Researcher: The target is an Imm26 family immunity protein from Bacillus, possibly one domain of it: DIKITTKKVKTLSKVEPGAIFELPLKEVGKLSYALIISGEGKNQYDDILIQYYDLFVDERIEKNELKQLMKKENGLFVANTGLTGFLNGSWKVITKINQDFIKEEDLQNLKFVEYRDGNYYVSKGKEGHNAPVMDLEVADPKTAKMIFNPICMLGEYTIISILSLYFKGMSMEDIIKYEI

The starting design is a 65-residue minibinder: MLEEILLLLERVFKDRQRRGRPYFFSGSIDDGTIFIEMSLPARYGPPSADDVREARDAIEDFLRR

The predicted pose of the binder on its target:
């Protein structure tokens, strides 16, 4: 039997720039971590940019170590991400760095990519994750295949799938082409 | 099985998310019953009956495989 309900999304003040959260990857038996770089869950339910990291560990990383990693490392990819993982408790905010480490210039230098019908399309800037399909032109594959930030809001289970596939050895280029 | 269903729903509704309706899905399985929450932020209004029906149909098709 299948029961489908609808609910309004609740505000989440802990979802804010600088927040670091832990997400379980049950299929591969790992924990991973991510940093919120833009958007505030108390004010919005979309346009929350999250930086995901090439971190796959068996046990929770200590808070101070985690803060240093998030300040130092460039991450694996950035995506506009829905709030479901926070709302259902699967994604746990562990600690926070000072959001001043997240520079507006860096957000405006982000590039996002979509692979569609045999072509790559690229957008730039913080709002590039939401670039309308009709505004995009075919990009040079040589440079576009090096961009791992998808033009799409992604759900919790898509994020989990991406990270799990990457851990299993699939390249981000192939994930962008075939799994998103 | 639950995670597969939730990933399926995200994929089925990806086009709507790409067009600016950011559906959220969560769920549980309890005593053989699949419970799915289907949500939109308040500014979009509630999910339509057609969308709920499409989600149900997708899950039913998945379970027949």
């Amino acid at each position: 039997d299948i029961k489908i309900t609808t609910k309004k999304v609740k505000t989440l003040s802990k979802v804010e720039p600088g927040a670091i959260f832990e997400l379980p990857l049950k299929e591969v038996g790992k924990l991973s971590y991510a940093l919120i770089i833009s958007g505030e869950g108390k004010n919005q339910y979309d346009d929350i940019l999250i930086q995901y990291y090439d971190l796959f560990v068996d046990e929770r990383i200590e808070k101070n170590e985690l803060k240093q990693l998030m300040k130092k490392e460039n991450g694996l990819f950035v995506a506009n991400t829905g709030l479901t993982g926070f709302l259902n408790g699967s994604w746990k905010v562990i600690t926070k760095i000072n959001q001043d480490f997240i520079k507006e210039e860096d957000l405006q230098n982000l590039k996002f990519v979509e692979y569609r019908d045999g072509n790559y399309y690229v957008s730039k800037g913080k709002e590039g994750h939401n670039a309308p399909v009709m505004d995009l032109e075919v990009a040079d594959p040589k440079t576009a295949k090096m961009i791992f930030n998808p033009i799409c809001m992604l759900g919790e289970y898509t994020i989990i799938s991406i990270l799990s596939l990457y851990f299993k050895g699939m390249s981000m280029e192939d994930i962008i082409k075939y799994e998103i | 099985m639950l995670e597969e269903i939730l990933l399926l729903l995200e994929r089925v509704f990806k086009d709507r998310q790409r067009r600016g309706r950011p559906y959220f899905f969560s769920g549980s399985i309890d005593d053989g019953t699949i419970f799915i929450e289907m949500s939109l932020p308040a500014r979009y209004g509630p999910p339509s009956a057609d969308d709920v029906r499409e989600a149900r149909d997708a899950i039913e098709d998945f379970l027949r495989r």

Where do they meet?

Modeller: The binder's second strand pairs with the target's N-terminal strand, while its first helix lies across target Met153 to Ser161. Between these, binder Phe24 sits among target Val9, Tyr45, Gly82 and Met153. Every structure and binding outcome here is computed, and none is measured.

Researcher: Does F35W+E60L push predicted affinity up or down?

Modeller: Neither direction, it seems. Binder Trp35 rests against target Lys3 as phenylalanine does, and Leu60, in the second helix, meets target Ile2, which glutamate only grazes. The binder gains a hydrogen bond to target Lys7's backbone but loses one to Ile2's. The starting design remains the current lead.

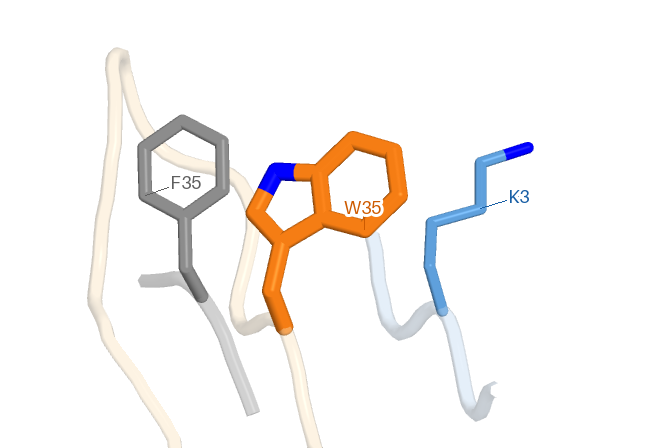
F35W beside target Lys3, with the old side chain gray, the new one orange and the target blue. Each close-up shows one of several predicted models, with close polar atoms joined by dashes; some don't hold up in repeat predictions, and the text doesn't count them.

Researcher: Is L7F+F24I predicted to make a weaker binder?

Modeller: Yes, weaker in the prediction, with no reliable placement. Binder Leu7 normally nestles against target Tyr157, Thr158 and Ser161. A ring might crowd that spot, or isoleucine might fill Phe24's place poorly.

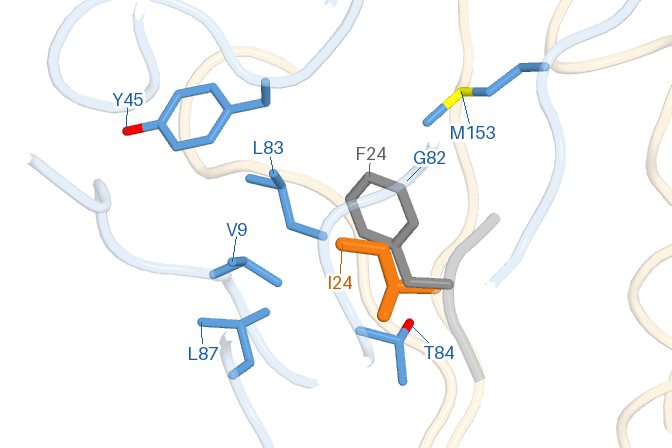
F24I among target Val9, Tyr45, Gly82 and Met153.

Researcher: How does L7Y+R56E affect recognition of the target?

Modeller: Predicted recognition suffers, and the pose is uncertain. Another ring at binder position 7 suggests crowding, but glutamate also cannot donate Arg56's hydrogen bond to the backbone of target Ile2.

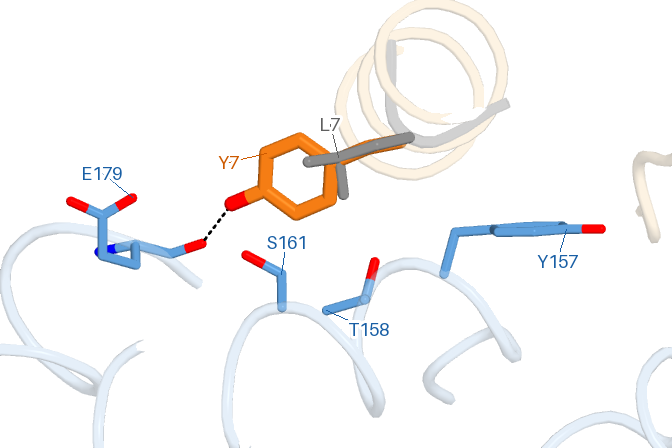
L7Y near target Tyr157, Thr158 and Ser161.

Researcher: Does F24L+I59E help or hurt?

Modeller: It hurts predicted binding, leaving no dependable complex. The binder loses Phe24's ring and gains a charge where Ile59 covers the hydrophobic target Ile2. Either could be costly.

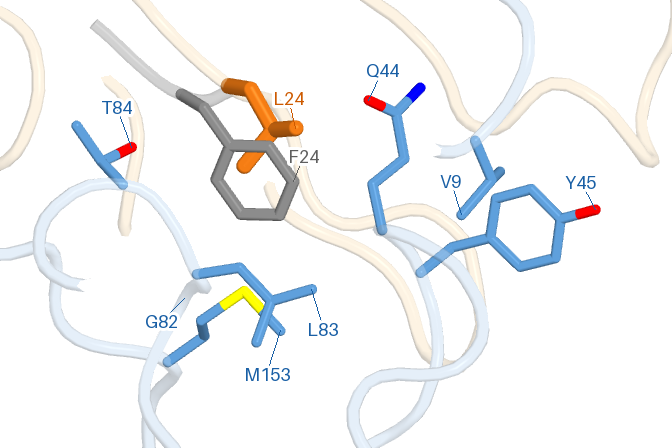
F24L among target Val9, Tyr45 and Met153.

Researcher: Is the E10R mutant a gain, a loss or neutral?

Modeller: A predicted loss, with no settled pose. Binder Glu10 hydrogen-bonds to the backbone of target Glu156, Tyr157 and Thr158, and to Thr158's side chain. A carboxylate suits the exposed amides at the start of a helix, and arginine presumably cannot replace that cap.

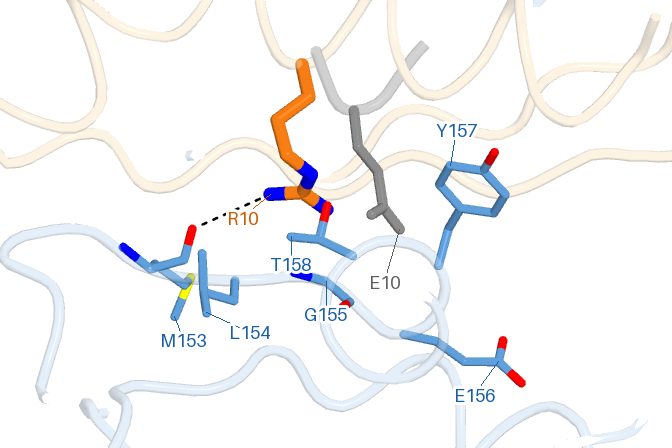
E10R beside target Gly155 through Thr158.

Researcher: Which way does L6Y+P41V move affinity?

Modeller: Down, by prediction. Binder Leu6 normally leans on target Tyr157, and binder Pro41 on target Tyr45. Added bulk or a looser loop could be responsible, but the mutant's placement is too uncertain to tell.

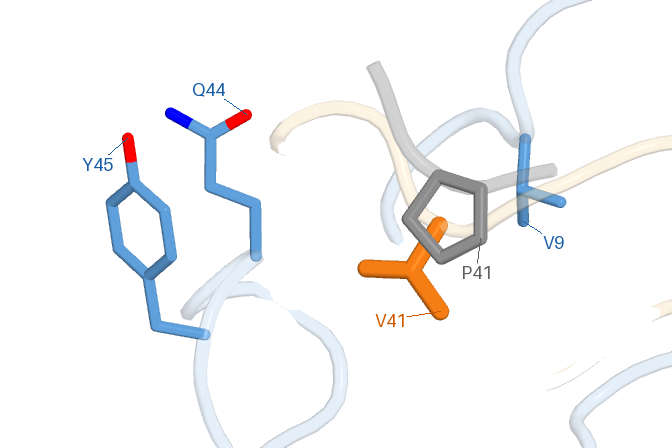
P41V near target Val9, Gln44 and Tyr45.

Researcher: Would E10P+E37K be expected to weaken binding?

Modeller: Yes, weaker binding is predicted, without a trustworthy pose. Proline removes the capping carboxylate and may distort the binder's helix. Lysine replaces binder Glu37's salt bridge to target Lys7 with possible repulsion.

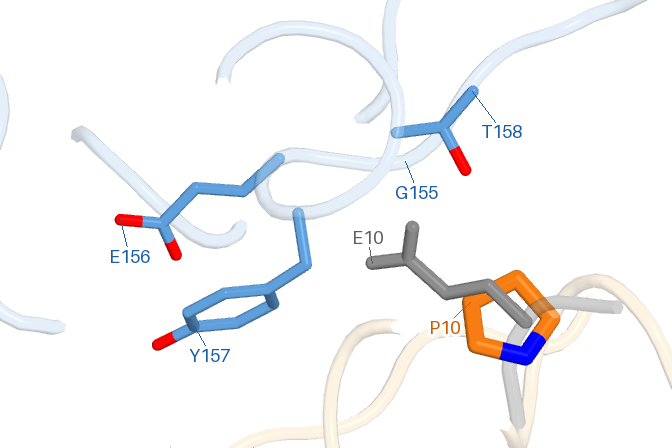
E10P laid onto the earlier pose, beside target Gly155 through Thr158.

Researcher: What does Q17M do to recognition?

Modeller: Predicted recognition improves, and this becomes the current lead. In the first helix, binder Gln17 touches target Met153, while methionine also reaches Leu154. A flexible nonpolar chain probably suits that hydrophobic loop better. Binder Phe24 also picks up target Leu83, although binder Lys14 leaves target Cys152.

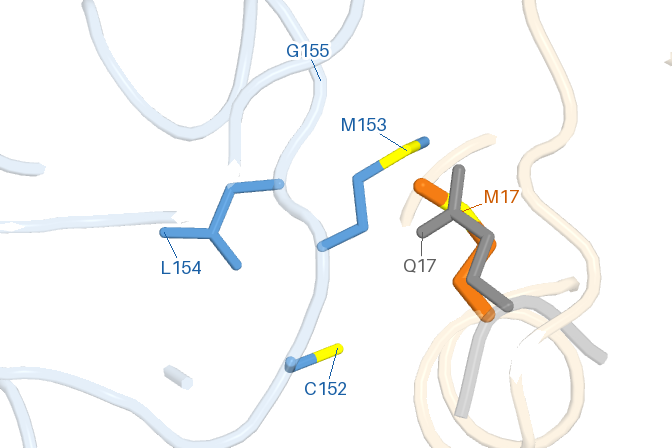
Q17M beside target Met153 and Leu154.

Researcher: Does S39E+R43Q help or hurt?

Modeller: It hurts, in the prediction. Binder Glu39 lies against target Lys7 without serine's hydrogen bond to its backbone, and binder Gln43 gives up arginine's salt bridge to target Asp46. Losing that charge pair is a plausible cause, though it is not isolated.

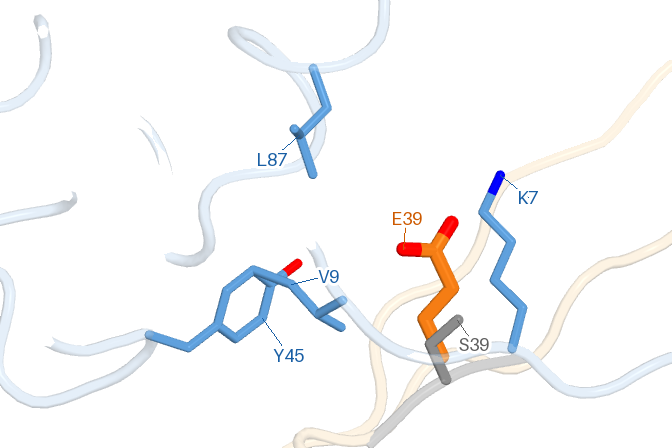
S39E near target Lys7, Val9 and Tyr45.

Researcher: How would you label L6F+F24W: gain, loss or neutral?

Modeller: A computed loss. Binder Phe6 still meets target Tyr157. Binder Trp24 keeps target Val9 but trades Gly82 and Leu83 for Thr84 and Leu87, so the larger ring may sit less well. Either swap could be responsible.

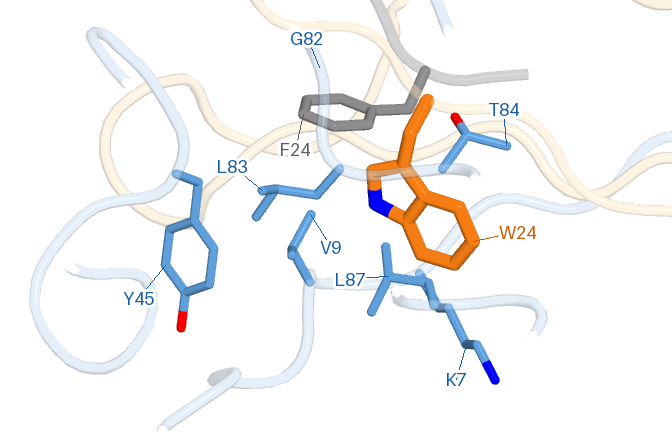
F24W among target Val9, Gly82, Leu83, Thr84 and Leu87.

Researcher: Does S39A+Y44F send affinity up or down?

Modeller: Up, as modelled, and both swaps join the current lead. Binder Ala39 touches target Lys7 instead of hydrogen-bonding to its backbone, and binder Phe44 loses tyrosine's hydrogen bond to target Asp46. Binder Glu3 gains a salt bridge with target Lys26, but the local contacts do not explain the improvement.

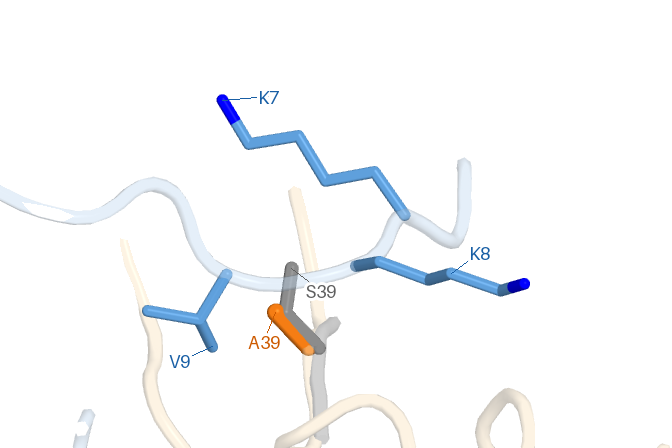
S39A beside target Lys7, Lys8 and Val9.

Researcher: Is R18D+F24R a weaker binder in the prediction?

Modeller: Yes, predicted to be far weaker, with no credible placement. Binder Arg18 normally forms a salt bridge with target Glu114 and hydrogen-bonds to the backbone of Ala131 and Ile151. Aspartate is short and could repel Glu114, while binder Arg24 brings charge into largely nonpolar surroundings.

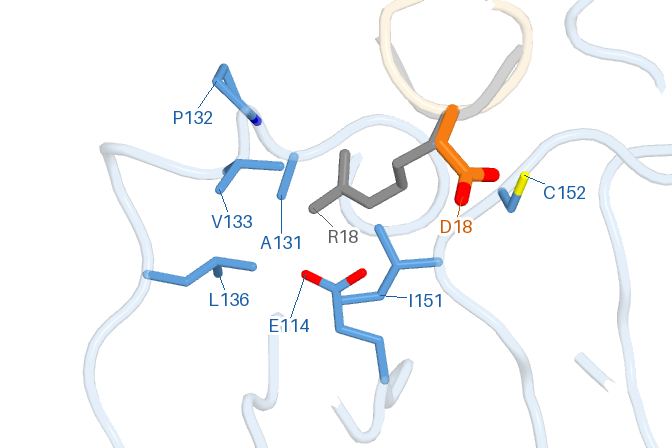
R18D laid onto the earlier pose, near target Glu114, Ala131 and Ile151.

Researcher: How does recognition respond to E10R+A39L?

Modeller: It suffers greatly in the prediction, and the pose is unresolved. Binder Glu10's helix cap disappears again, a swap already unfavorable alone. What binder Leu39 does near target Lys7 is unclear.

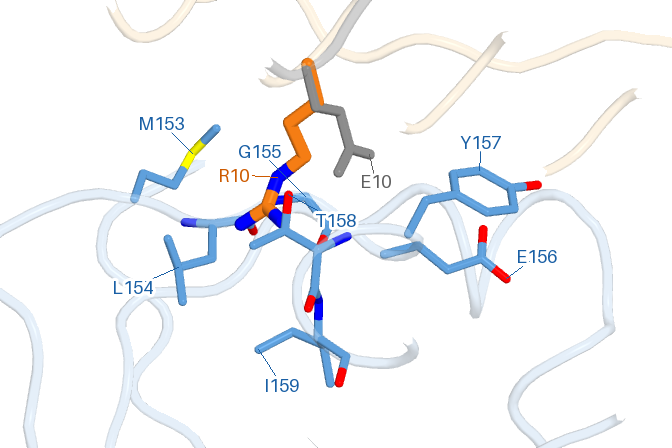
E10R laid onto the earlier pose, beside target Met153 through Ile159.

Researcher: Does F24Y+F25L help or hurt?

Modeller: It hurts predicted binding badly. Binder Tyr24 keeps the ring's contacts, adds target Leu87 and Met153, and hydrogen-bonds to Tyr45's backbone. Binder position 25 hardly reaches the target either way. The local contacts do not explain the drop, though elsewhere binder Glu3 loses its bridge to target Lys26, and binder Arg18 its bond to target Ile151.

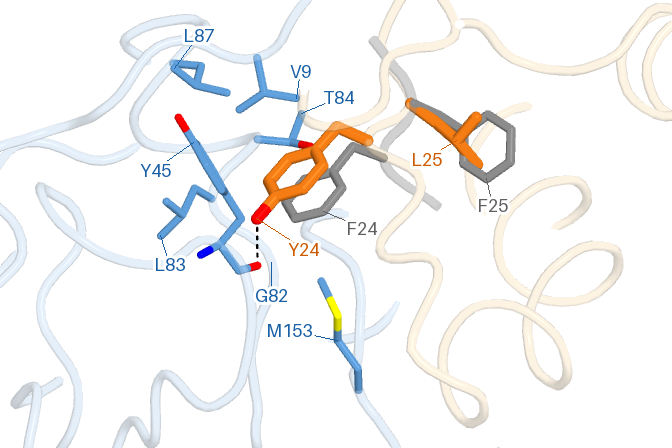
F24Y+F25L near target Val9, Tyr45, Leu87 and Met153.

Researcher: Is R18A a gain, a loss or neutral?

Modeller: A large predicted loss, with no convincing complex. Alanine cannot supply arginine's salt bridge to target Glu114, its backbone hydrogen bonds, or its reach across target Val133, Ile151 and Cys152. This lone swap suggests that the network matters greatly.

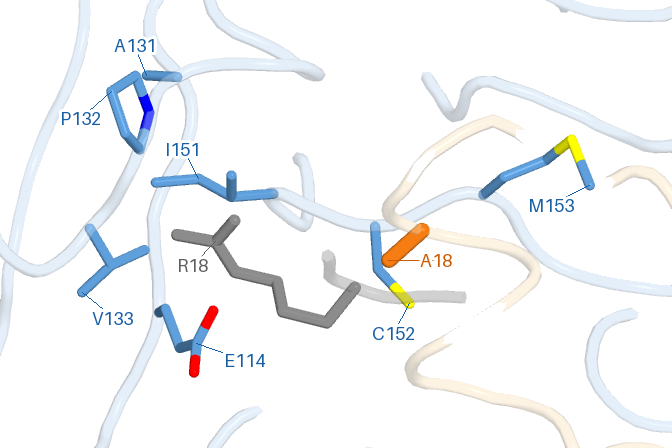
R18A laid onto the earlier pose, near target Glu114, Val133, Ile151 and Cys152.

Researcher: Does K14R+F24N push affinity up or down?

Modeller: Far up, by prediction, making this the current lead. Binder Arg14 exchanges lysine's contacts with target Ile180 for packing against Cys152 and hydrogen bonds to Thr158 and Glu179's backbone. Binder Asn24 keeps target Val9 and hydrogen-bonds to Leu83's backbone, giving up the ring's other packing. Better-placed polar groups may be the reason, but neither swap can claim the credit alone.

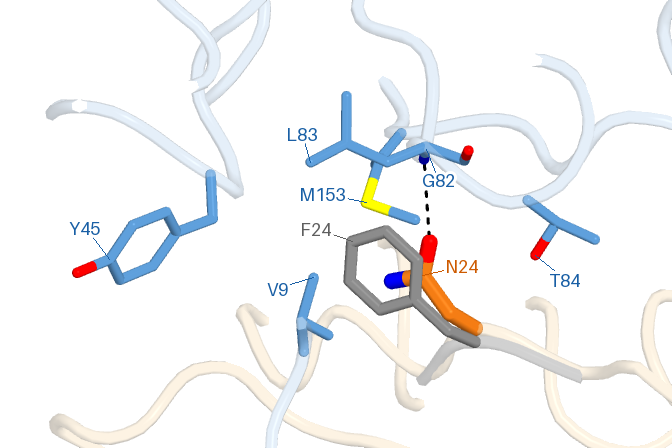
F24N among target Val9, Leu83 and Thr84.

Researcher: Is M38I+P46L expected to weaken binding?

Modeller: No, it is predicted to strengthen it, and both swaps enter the current lead. Binder Ile38 preserves methionine's contact with target Ile4 and the backbone pairing with Thr5 and Lys7. In the binder's loop, Leu46 reaches target Lys7, whereas proline has no lasting contact. Isoleucine's preference for strands or the added packing could contribute.

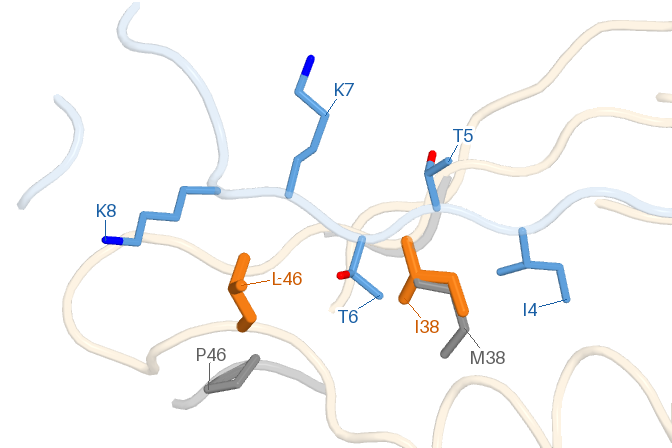
M38I+P46L along target Ile4 through Lys8.

Researcher: What is the effect of P22A+L46R on recognition?

Modeller: Modelled recognition suffers, so neither swap is kept. Binder Ala22 retains target Met153 but loses proline's contact with target Asp46. Binder Arg46 trades packing against target Lys7 for hydrogen bonds to Thr6, which may not repay the lost packing or proline's rigidity.

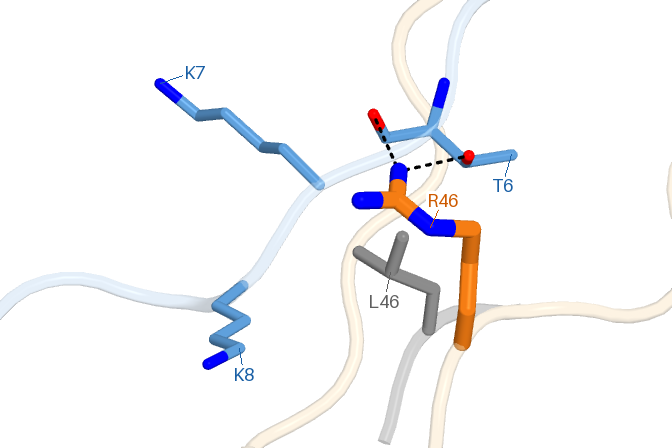
L46R beside target Thr6, Lys7 and Lys8.

Researcher: Which design comes out best?

Modeller: The one carrying K14R+Q17M+F24N+M38I+S39A+Y44F+P46L, predicted to bind far better than the start and with a confidently modelled interface: MLEEILLLLERVFRDRMRRGRPYNFSGSIDDGTIFIEIALPARFGLPSADDVREARDAIEDFLRR

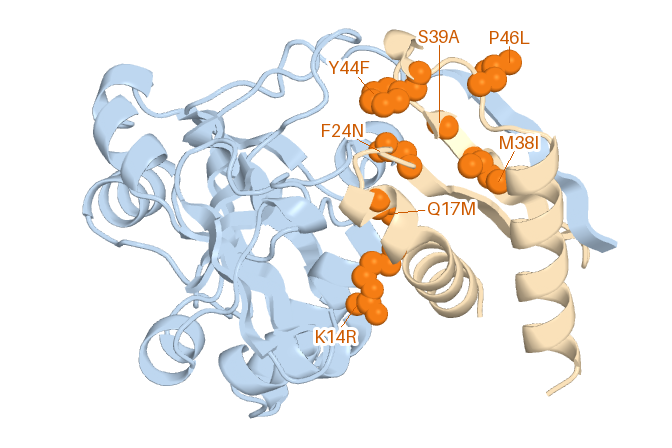
The final complex, with the target pale blue, the binder pale orange and side chains that differ from the start as orange spheres.

Researcher: What does this target want from a binder?

Modeller: The predictions favor a helix with a carboxylate at position 10 to cap target Glu156 through Thr158, arginine at 18 for target Glu114 and nearby backbone, and methionine at 17 against target Met153 and Leu154. Single swaps support all three.

They also favor a strand paired with the target's N-terminal strand. On the evidence of paired swaps, the binder does well with isoleucine at 38, alanine at 39 and leucine at 46 along that edge, and with arginine at 14 and asparagine at 24 bonding to target backbone.

The predictions argue against losing binder Glu10 or Arg18 and, less certainly, against rings at 6 or 7, replacing Pro22 or Pro41, or breaking the salt bridges of Glu37 and Arg43. At position 24, every mutant with a replacement other than asparagine fares worse, even when it touches more of the target.